The site to be covered on YgiN, a quinol monooxygenase from Flavobacteriaceae, mixes three kinds of chemistry. Its helices place hydrophobic side chains among charged and polar ones, a nearby strand offers backbone hydrogen bonds, and glutamates lie at several points around them. A binder has to bury the greasy parts without leaving polar groups stranded. The binder here is a nanobody (VHH). All structures and binding effects below are model predictions, and none is an experimental finding.

Target sequence, possibly one domain of the protein: MEKVIIAQISVQASKTEAFLKLAKTMVAQSNAEAGCLQYRLLNEVDKETEFLFHEKYVNAEAIEIHNASEHFLDFVKNITPLLAKEPIIEVF

Starting nanobody: QVQLQESGGGLVQAGGSLRLSCAASGRTFKLYVMGWFRQAPGKEREFVTAIKGRVGYTNYADSVKGRFTISRDNAKNTAYLQMNSLKPEDTAVYYCAGLLLRRKPPLRLRMYWGQGTQVTVSS

Backbone model:
């Protein structure tokens, strides 16, 4: 059964460029995963520091593969000092 | 709070083996992902391996595939790294990492690090 993840990301005002550089790589690498159907980064209108990842996976196992991937864990490591607050995650 | 403590580092000859342990303690005993990073002198901290808890899905950096094995005891919230056929280029400080997804809405993601343990592989 397909799974959807929504991740809300708030970035520090001076750090959005650094975040976007890392996030663009993350999007590309996540879309290359066999179990990832869609991995998109969106920016909230008129809120340049508010971002949303919209992710779709073939099943729960695909999410487990993604969560243990090198690119995901590197991304989390590298963006943590850029964030204004902890990411908010919703799973459907 | 989650605290991660590594053990098992040390000095070993090339071709030898070491086993690292990472024990998680604190209020939360069930980390979503556990893994290992390493940092050699003058280099950036790099991914080594990770294991997703209950199902046990594993991933390895290409440089360690076939030589290193990660395992996890979920009841003890402890991860193990078996390192075989060690090479001088494996010399580094090894850091345990844990990824927590807090289950209280809204769900929040947080990464924790251990203090590191030195692994030195001599020729």
């Amino acid at each position: 059964m397909e799974k959807v993840i929504i991740a809300q990301i708030s970035v520090q005002a001076s750090k959005t460029e650094a975040f976007l550089k890392l996030a663009k790589t993350m999007v590309a690498q996540s879309n290359a995963e066999a179990g990832c159907l869609q991995y998109r980064l969106l920016n909230e209108v008129d809120k340049e520091t508010e971002f949303l990842f919209h992710e779709k996976y073939v099943n729960a196992e695909a999410i487990e593969i993604h969560n243990a991937s090198e690119h995901f864990l590197d991304f989390v490591k590298n963006i943590t000092p850029l964030l204004a607050k902890e990411p908010i995650i919703e799973v459907f | 709070q989650v605290q991660l403590q590594e053990s098992g580092g040390g000095l070993v000859q090339a071709g030898g083996s070491l086993r690292l342990s990472c024990a998680a303690s604190g209020r939360t005993f069930k980390l979503y992902v556990m893994g290992w990073f390493r940092q050699a002198p003058g280099k950036e901290r790099e991914f080594v391996t990770a294991i997703k808890g209950r199902v046990g899905y594993t991933n390895y950096a290409d440089s360690v595939k076939g030589r290193f094995t990660i395992s996890r005891d979920n009841a003890k919230n402890t991860a193990y790294l078996q390192m075989n056929s060690l090479k001088p280029e494996d010399t580094a400080v090894y850091y345990c990492a844990g990824l927590l997804l807090r289950r209280k809405p809204p769900l929040r993601l947080r990464m924790y690090w251990g203090q590191g343990t030195q692994v030195t592989v001599s020729s």

Numbering runs sequentially along each chain and follows no antibody scheme. Mutations are always in the nanobody, and every residue mentioned between positions 60 and 91 is the target's. At the start, CDR1, CDR2 and several framework residues face the target's helical stretch from Glu64 to Lys77, while CDR3 also reaches Glu86 to Ile89. Each design is made from, and compared with, the best so far, called the working design.

Scoring of L109F against the target places it below the working design in predicted binding. Leu109 in CDR3 lightly brushes the target's Phe72, Val76, Glu86, Pro87 and Ile89. That mostly hydrophobic setting might seem to invite a larger residue, but the variant has no reliable pose. A rigid ring may fit the space less well than leucine.

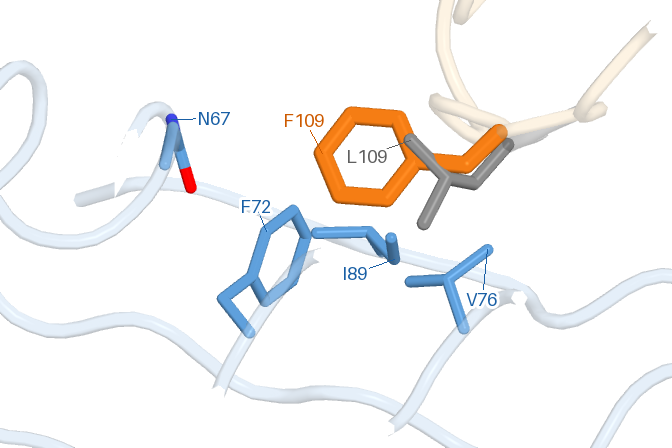
L109F near the target's Phe72, Val76 and Ile89, with the old side chain gray, the new one orange and target residues blue. Here and below, any dashes link polar atoms that lie close in one sampled model; the text goes by what most predictions agree on, which may be fewer bonds.

The predicted effect of Y57S + R108E on affinity is detrimental. Tyr57 in CDR2 rests against the target's Glu64 and Ile65, and Arg108 in CDR3 grazes Glu86, Pro87 and Ile88. The variant cannot be placed with confidence. Serine gives up the ring's surface and glutamate brings negative charge near Glu86, so either could be responsible.

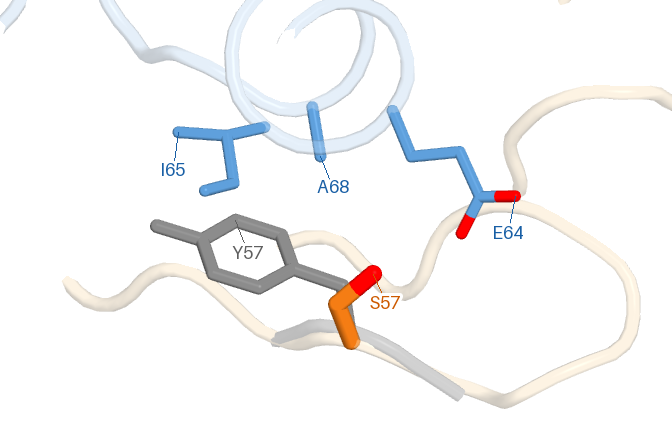
Y57S overlaid on the earlier pose, with the target's Glu64, Ile65 and Ala68.

A50R seems to hurt binding in the model. Ala50 in CDR2 meets the target's Ala68, methyl against methyl. No dependable pose emerges with arginine, which suggests too little room for a long, charged side chain.

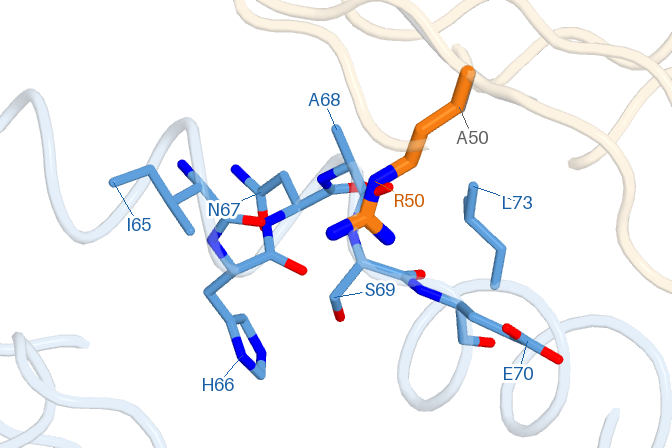
A50R overlaid on the earlier pose, with target residues including Ala68, Glu70 and Leu73.

L99F ranks below the working design in predicted binding. Leu99 in CDR3 lies against the target's Phe72. Phenylalanine could in principle pair with that ring, but the modelled complex becomes uncertain, so shape may matter more here than added hydrophobic area.

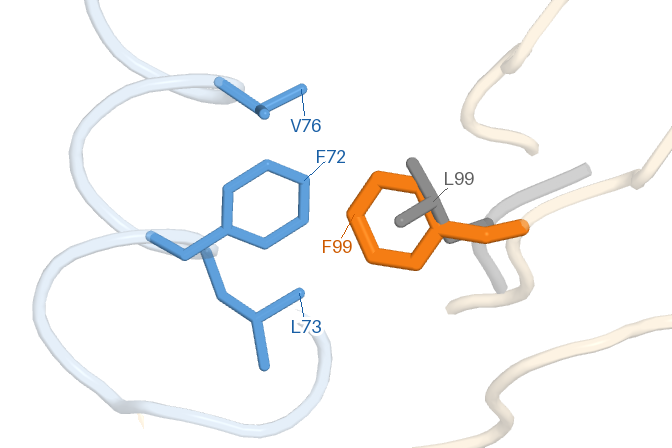
L99F with the target's Phe72, Leu73 and Val76.

For A50Y + N59M, the expected effect on affinity is unfavorable. Ala50 touches the target's Ala68, and Asn59, also in CDR2, skims Ala68, Ser69 and Glu70. The model settles on no clear arrangement. Tyrosine may crowd position 50 as arginine seems to, though the loss of the Asn59 amide could also contribute.

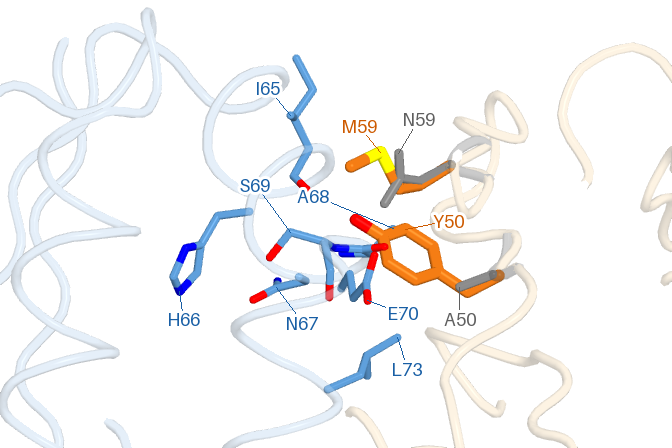
A50Y + N59M overlaid on the earlier pose, with target residues including Ala68, Ser69 and Glu70.

N59I + L101I appears to weaken predicted binding. Asn59 sits at the edge of the polar turn after the target's Ala68, and Leu101 in CDR3 leans on Ile89. Both mutations put a branch next to the backbone, and the first also removes a polar group. With no trustworthy pose, their effects cannot be separated.

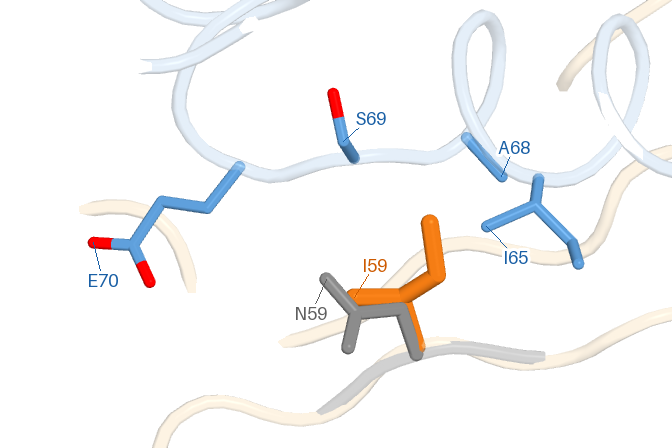
N59I overlaid on the earlier pose, with the target's Ala68, Ser69 and Glu70.

Scoring puts R108Y + M111Y behind the working design in predicted binding. Arg108 lies loosely beside the target's Glu86, while Met111 in CDR3 fits against Val76 and Lys77. The variant's position on the target is unresolved. It loses a positive charge near an acid and swaps a flexible chain for a ring, and either might cost it.

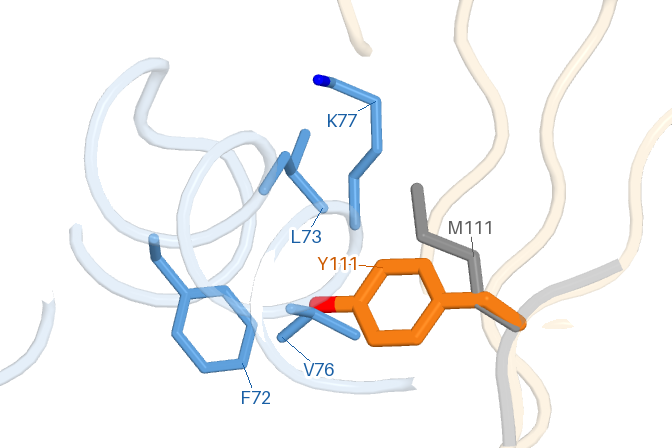
M111Y overlaid on the earlier pose, with the target's Leu73, Val76 and Lys77.

The computed effect of V33E on affinity is detrimental. Val33 in CDR1 sits against the target's Asn67 and Leu73. Glutamate yields no convincing pose, plausibly because a carboxylate pressed against leucine sheds water without gaining a countercharge.

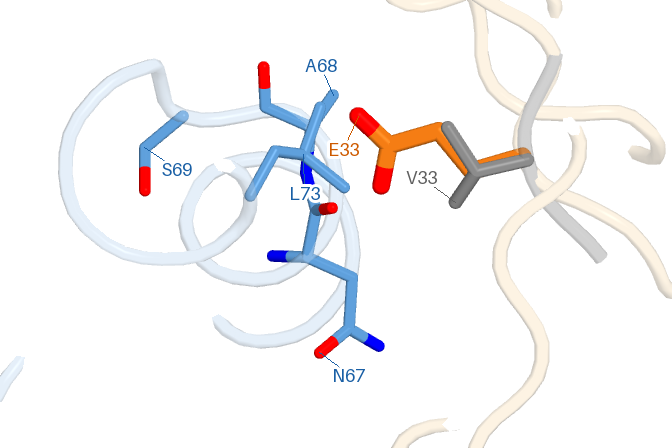
V33E overlaid on the earlier pose, with the target's Asn67, Ala68 and Leu73.

L109Y looks harmful to binding in the model. Tyrosine replaces the leucine that lightly touches the target's Phe72, Val76 and Ile89, and again the complex is poorly defined. Since phenylalanine also loses ground here, the ring is a likelier cause than the hydroxyl.

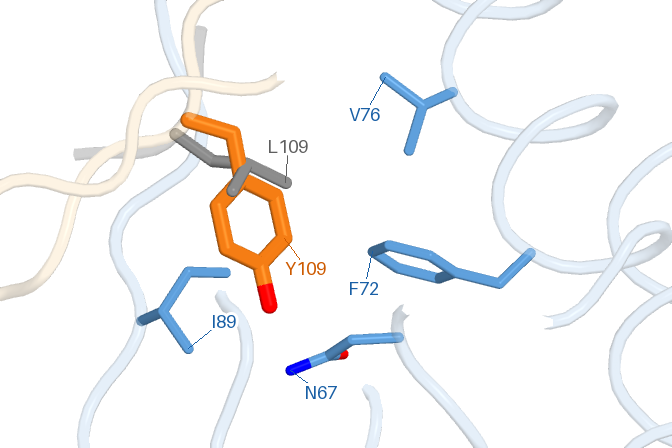
L109Y with the target's Asn67, Phe72, Val76 and Ile89.

Y57R falls below the working design in predicted binding. Tyr57 covers parts of the target's Glu64 and Ile65. Arginine might be expected to pair with the glutamate, yet no firm pose results. A flat aromatic face seems to serve this helix better than a complementary charge.

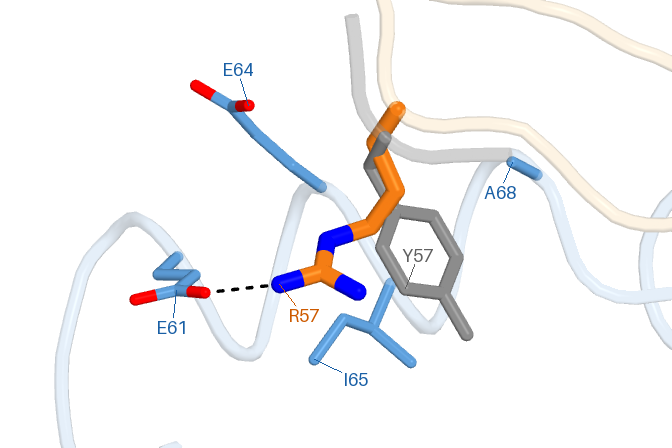
Y57R with the target's Glu61, Glu64, Ile65 and Ala68.

The effect predicted for A50T + N59D is a loss of affinity. Both original residues border the target's Ala68, and the variant has no reliable placement. Threonine adds bulk at position 50, while aspartate brings an acid near Glu70. Neither is isolated, although every substitution tried at these positions belongs to a weaker-scoring design.

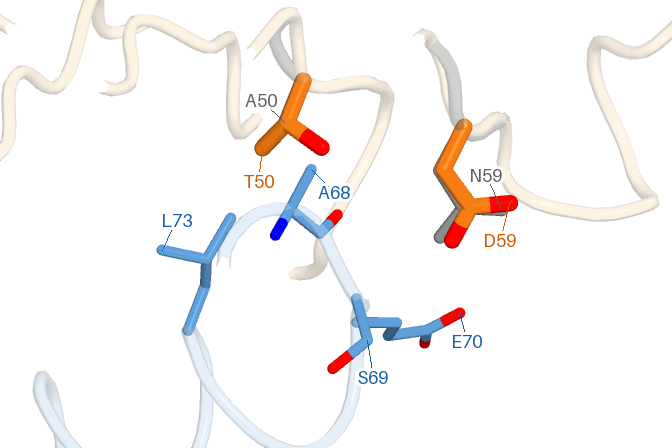
A50T + N59D overlaid on the earlier pose, with the target's Ala68, Ser69 and Glu70.

L107I seems to hurt modelled binding. Leu107 in CDR3 forms a backbone-to-backbone hydrogen bond with the target's Ile89 and also rests against that residue. Isoleucine is just as hydrophobic and normally suits strand pairing, yet it leaves the pose in doubt. The contacts do not explain this result.

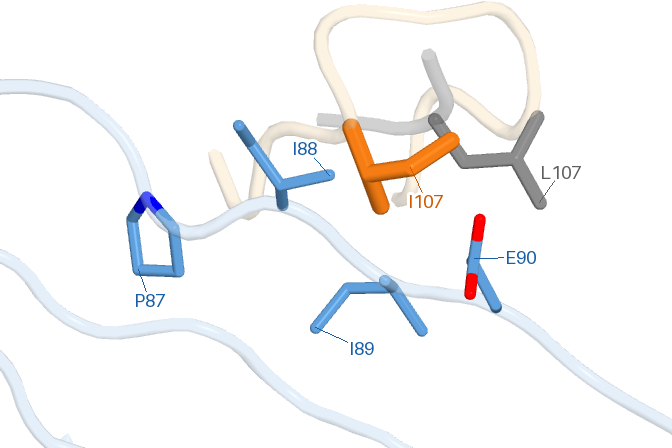
L107I overlaid on the earlier pose, with the target's Pro87, Ile88, Ile89 and Glu90.

P106T + R110K scores beneath the working design in predicted binding. In CDR3, Pro106 lies against the target's Ile88, and Arg110 makes a salt bridge with Glu86. No secure pose is found. Threonine may loosen the loop, or lysine may hold the carboxylate less well than arginine's broad guanidinium group.

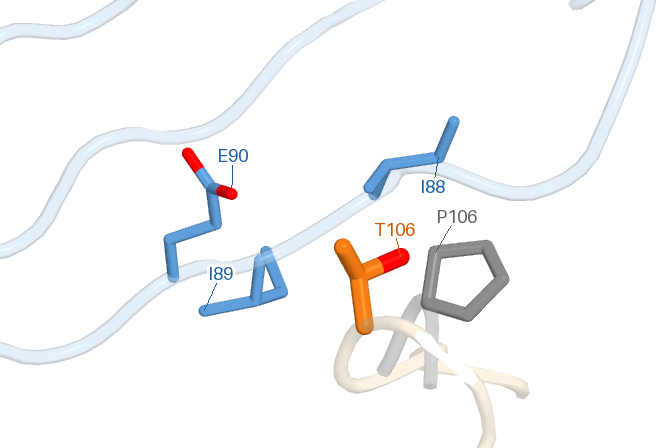
P106T with the target's Ile88, Ile89 and Glu90.

For R54S + M111I, the computed effect on affinity is adverse. Arg54 in CDR2 has no consistent target contact at this stage, whereas Met111 touches Val76 and Lys77. The variant's binding mode is uncertain. Isoleucine's branch near the backbone may fit poorly, but a cost from losing the arginine cannot be excluded.

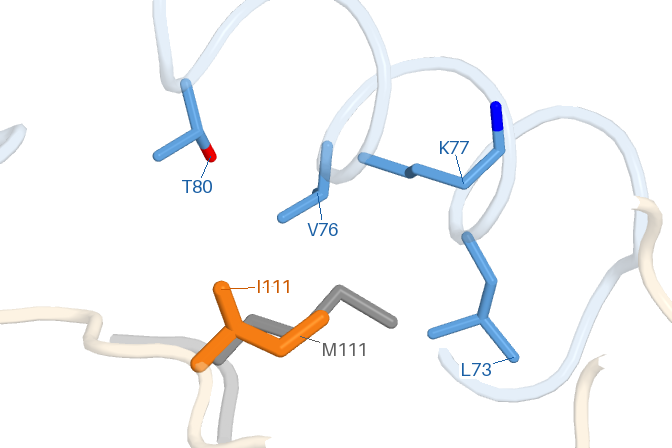
M111I with the target's Leu73, Val76, Lys77 and Thr80.

M111Y on its own appears to impair predicted binding. Replacing the methionine beside the target's Val76 and Lys77 is enough to leave the complex without a credible pose, so the earlier loss with R108Y + M111Y need not involve position 108. The ring is probably too bulky or rigid for this spot.

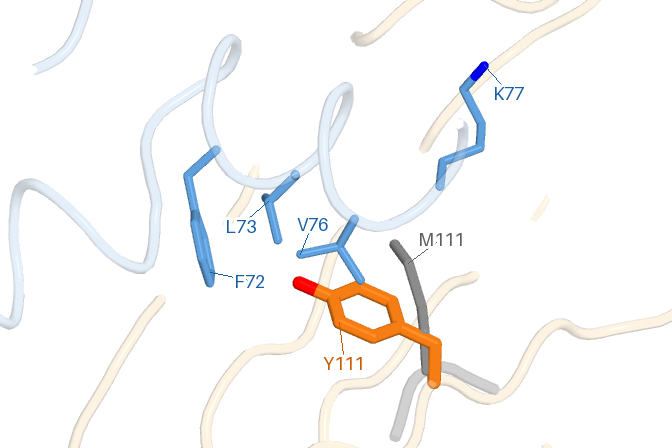
M111Y overlaid on the earlier pose, with the target's Phe72, Val76 and Lys77.

Scoring of Y32F + K52S places it far above the working design in predicted binding. Tyr32 in CDR1 touches and hydrogen bonds to the target's Asn67, whereas Phe32 has no persistent contact in this model. In CDR2, Lys52 lies against Glu64 without a salt bridge, and Ser52 keeps that contact and adds a hydrogen bond. The short hydroxyl side chain may let the loop settle against the helix, but neither mutation is tested alone, so the gain belongs to the pair. Both are carried into the new working design.

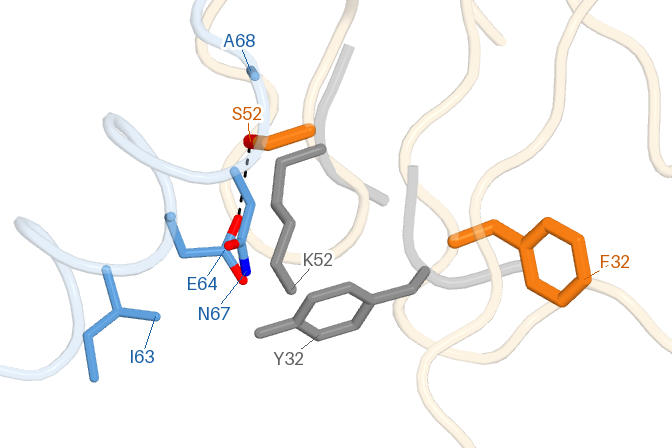
Y32F + K52S with the target's Ile63, Glu64, Asn67 and Ala68.

No effect on affinity is expected from R54V + M111L. In the updated working design, Arg54 forms a salt bridge with the target's Glu64. Val54 instead touches that residue and hydrogen bonds to it through its own backbone, while Leu111 keeps methionine's contacts with Val76 and Lys77. The salt bridge seems dispensable and leucine an adequate substitute, unless opposing effects cancel. Neither mutation is kept.

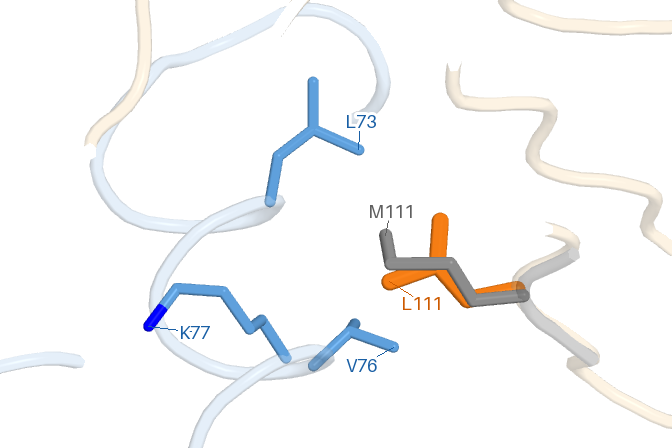
M111L with the target's Leu73, Val76 and Lys77.

L107R seems to help binding in the model. Arg107 keeps the backbone hydrogen bond with the target's Ile89 but gives up leucine's packing there. Its neighbor Arg108 now lies against Glu86 and hydrogen bonds to that residue's backbone. The gain may come from this reseating of CDR3, or from extra positive charge near an acidic surface, though Arg107 shows no salt bridge. Given the loss with isoleucine, hydrophobicity does not appear to be what this position needs. The mutation joins the working design.

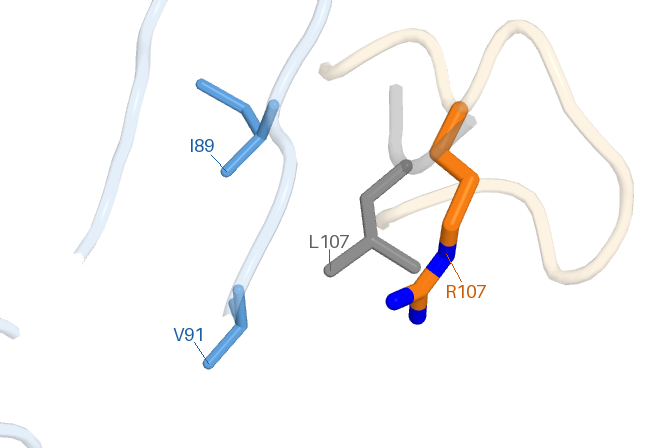
L107R with the target's Ile89 and Val91.

The best design overall is Y32F + K52S + L107R, with a confidently modelled interface and predicted binding far better than at the start.

Final nanobody: QVQLQESGGGLVQAGGSLRLSCAASGRTFKLFVMGWFRQAPGKEREFVTAISGRVGYTNYADSVKGRFTISRDNAKNTAYLQMNSLKPEDTAVYYCAGLLLRRKPPRRLRMYWGQGTQVTVSS

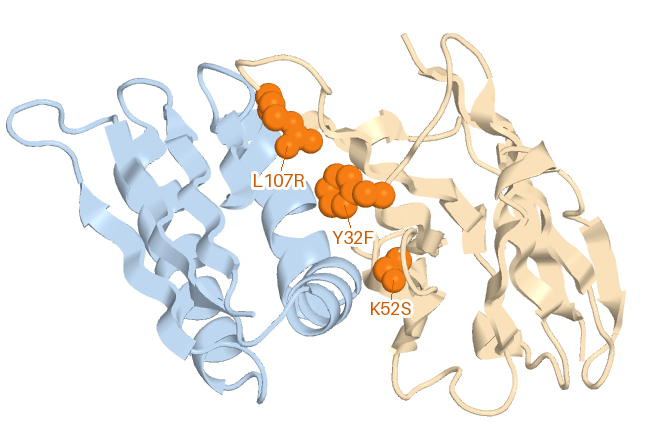
The final complex, with the target pale blue, the nanobody pale orange and the side chains changed from the start as orange spheres.

On the target's helices, the predictions favor compact hydrogen-bonding groups around Glu64, supplied in the final model by the nanobody's Ser52 side chain and the backbone of Arg54 and Val55. Tyr57 gives Ile65 and Ala68 an aromatic cover, Ala50 stays small opposite Ala68, and Asn59 bonds to the Ala68 backbone. Phe32, now touching Asn67, needs no hydroxyl in this setting. The target's Phe72, Leu73, Val76 and Lys77 call for aliphatic partners, namely Val33, Leu99 and methionine or leucine at 111, flanked by the untested framework aromatics Phe37, Phe47 and Trp113.

Along the target's strand and the loop before it, the predictions favor backbone pairing, from Arg107 to Ile89 and from Leu109 to Pro87. The nanobody's Leu101, Pro106 and Leu109 cover Ile88 and Ile89, and Arg108 and Arg110 engage Glu86.

The changes to avoid, by these predictions, are rings at nanobody positions 99, 109 and 111, an acid at 33, arginine at 50 or 57, and isoleucine at 107. All were tried on the starting design and gave uncertain poses, so the reasons for those losses remain inferences.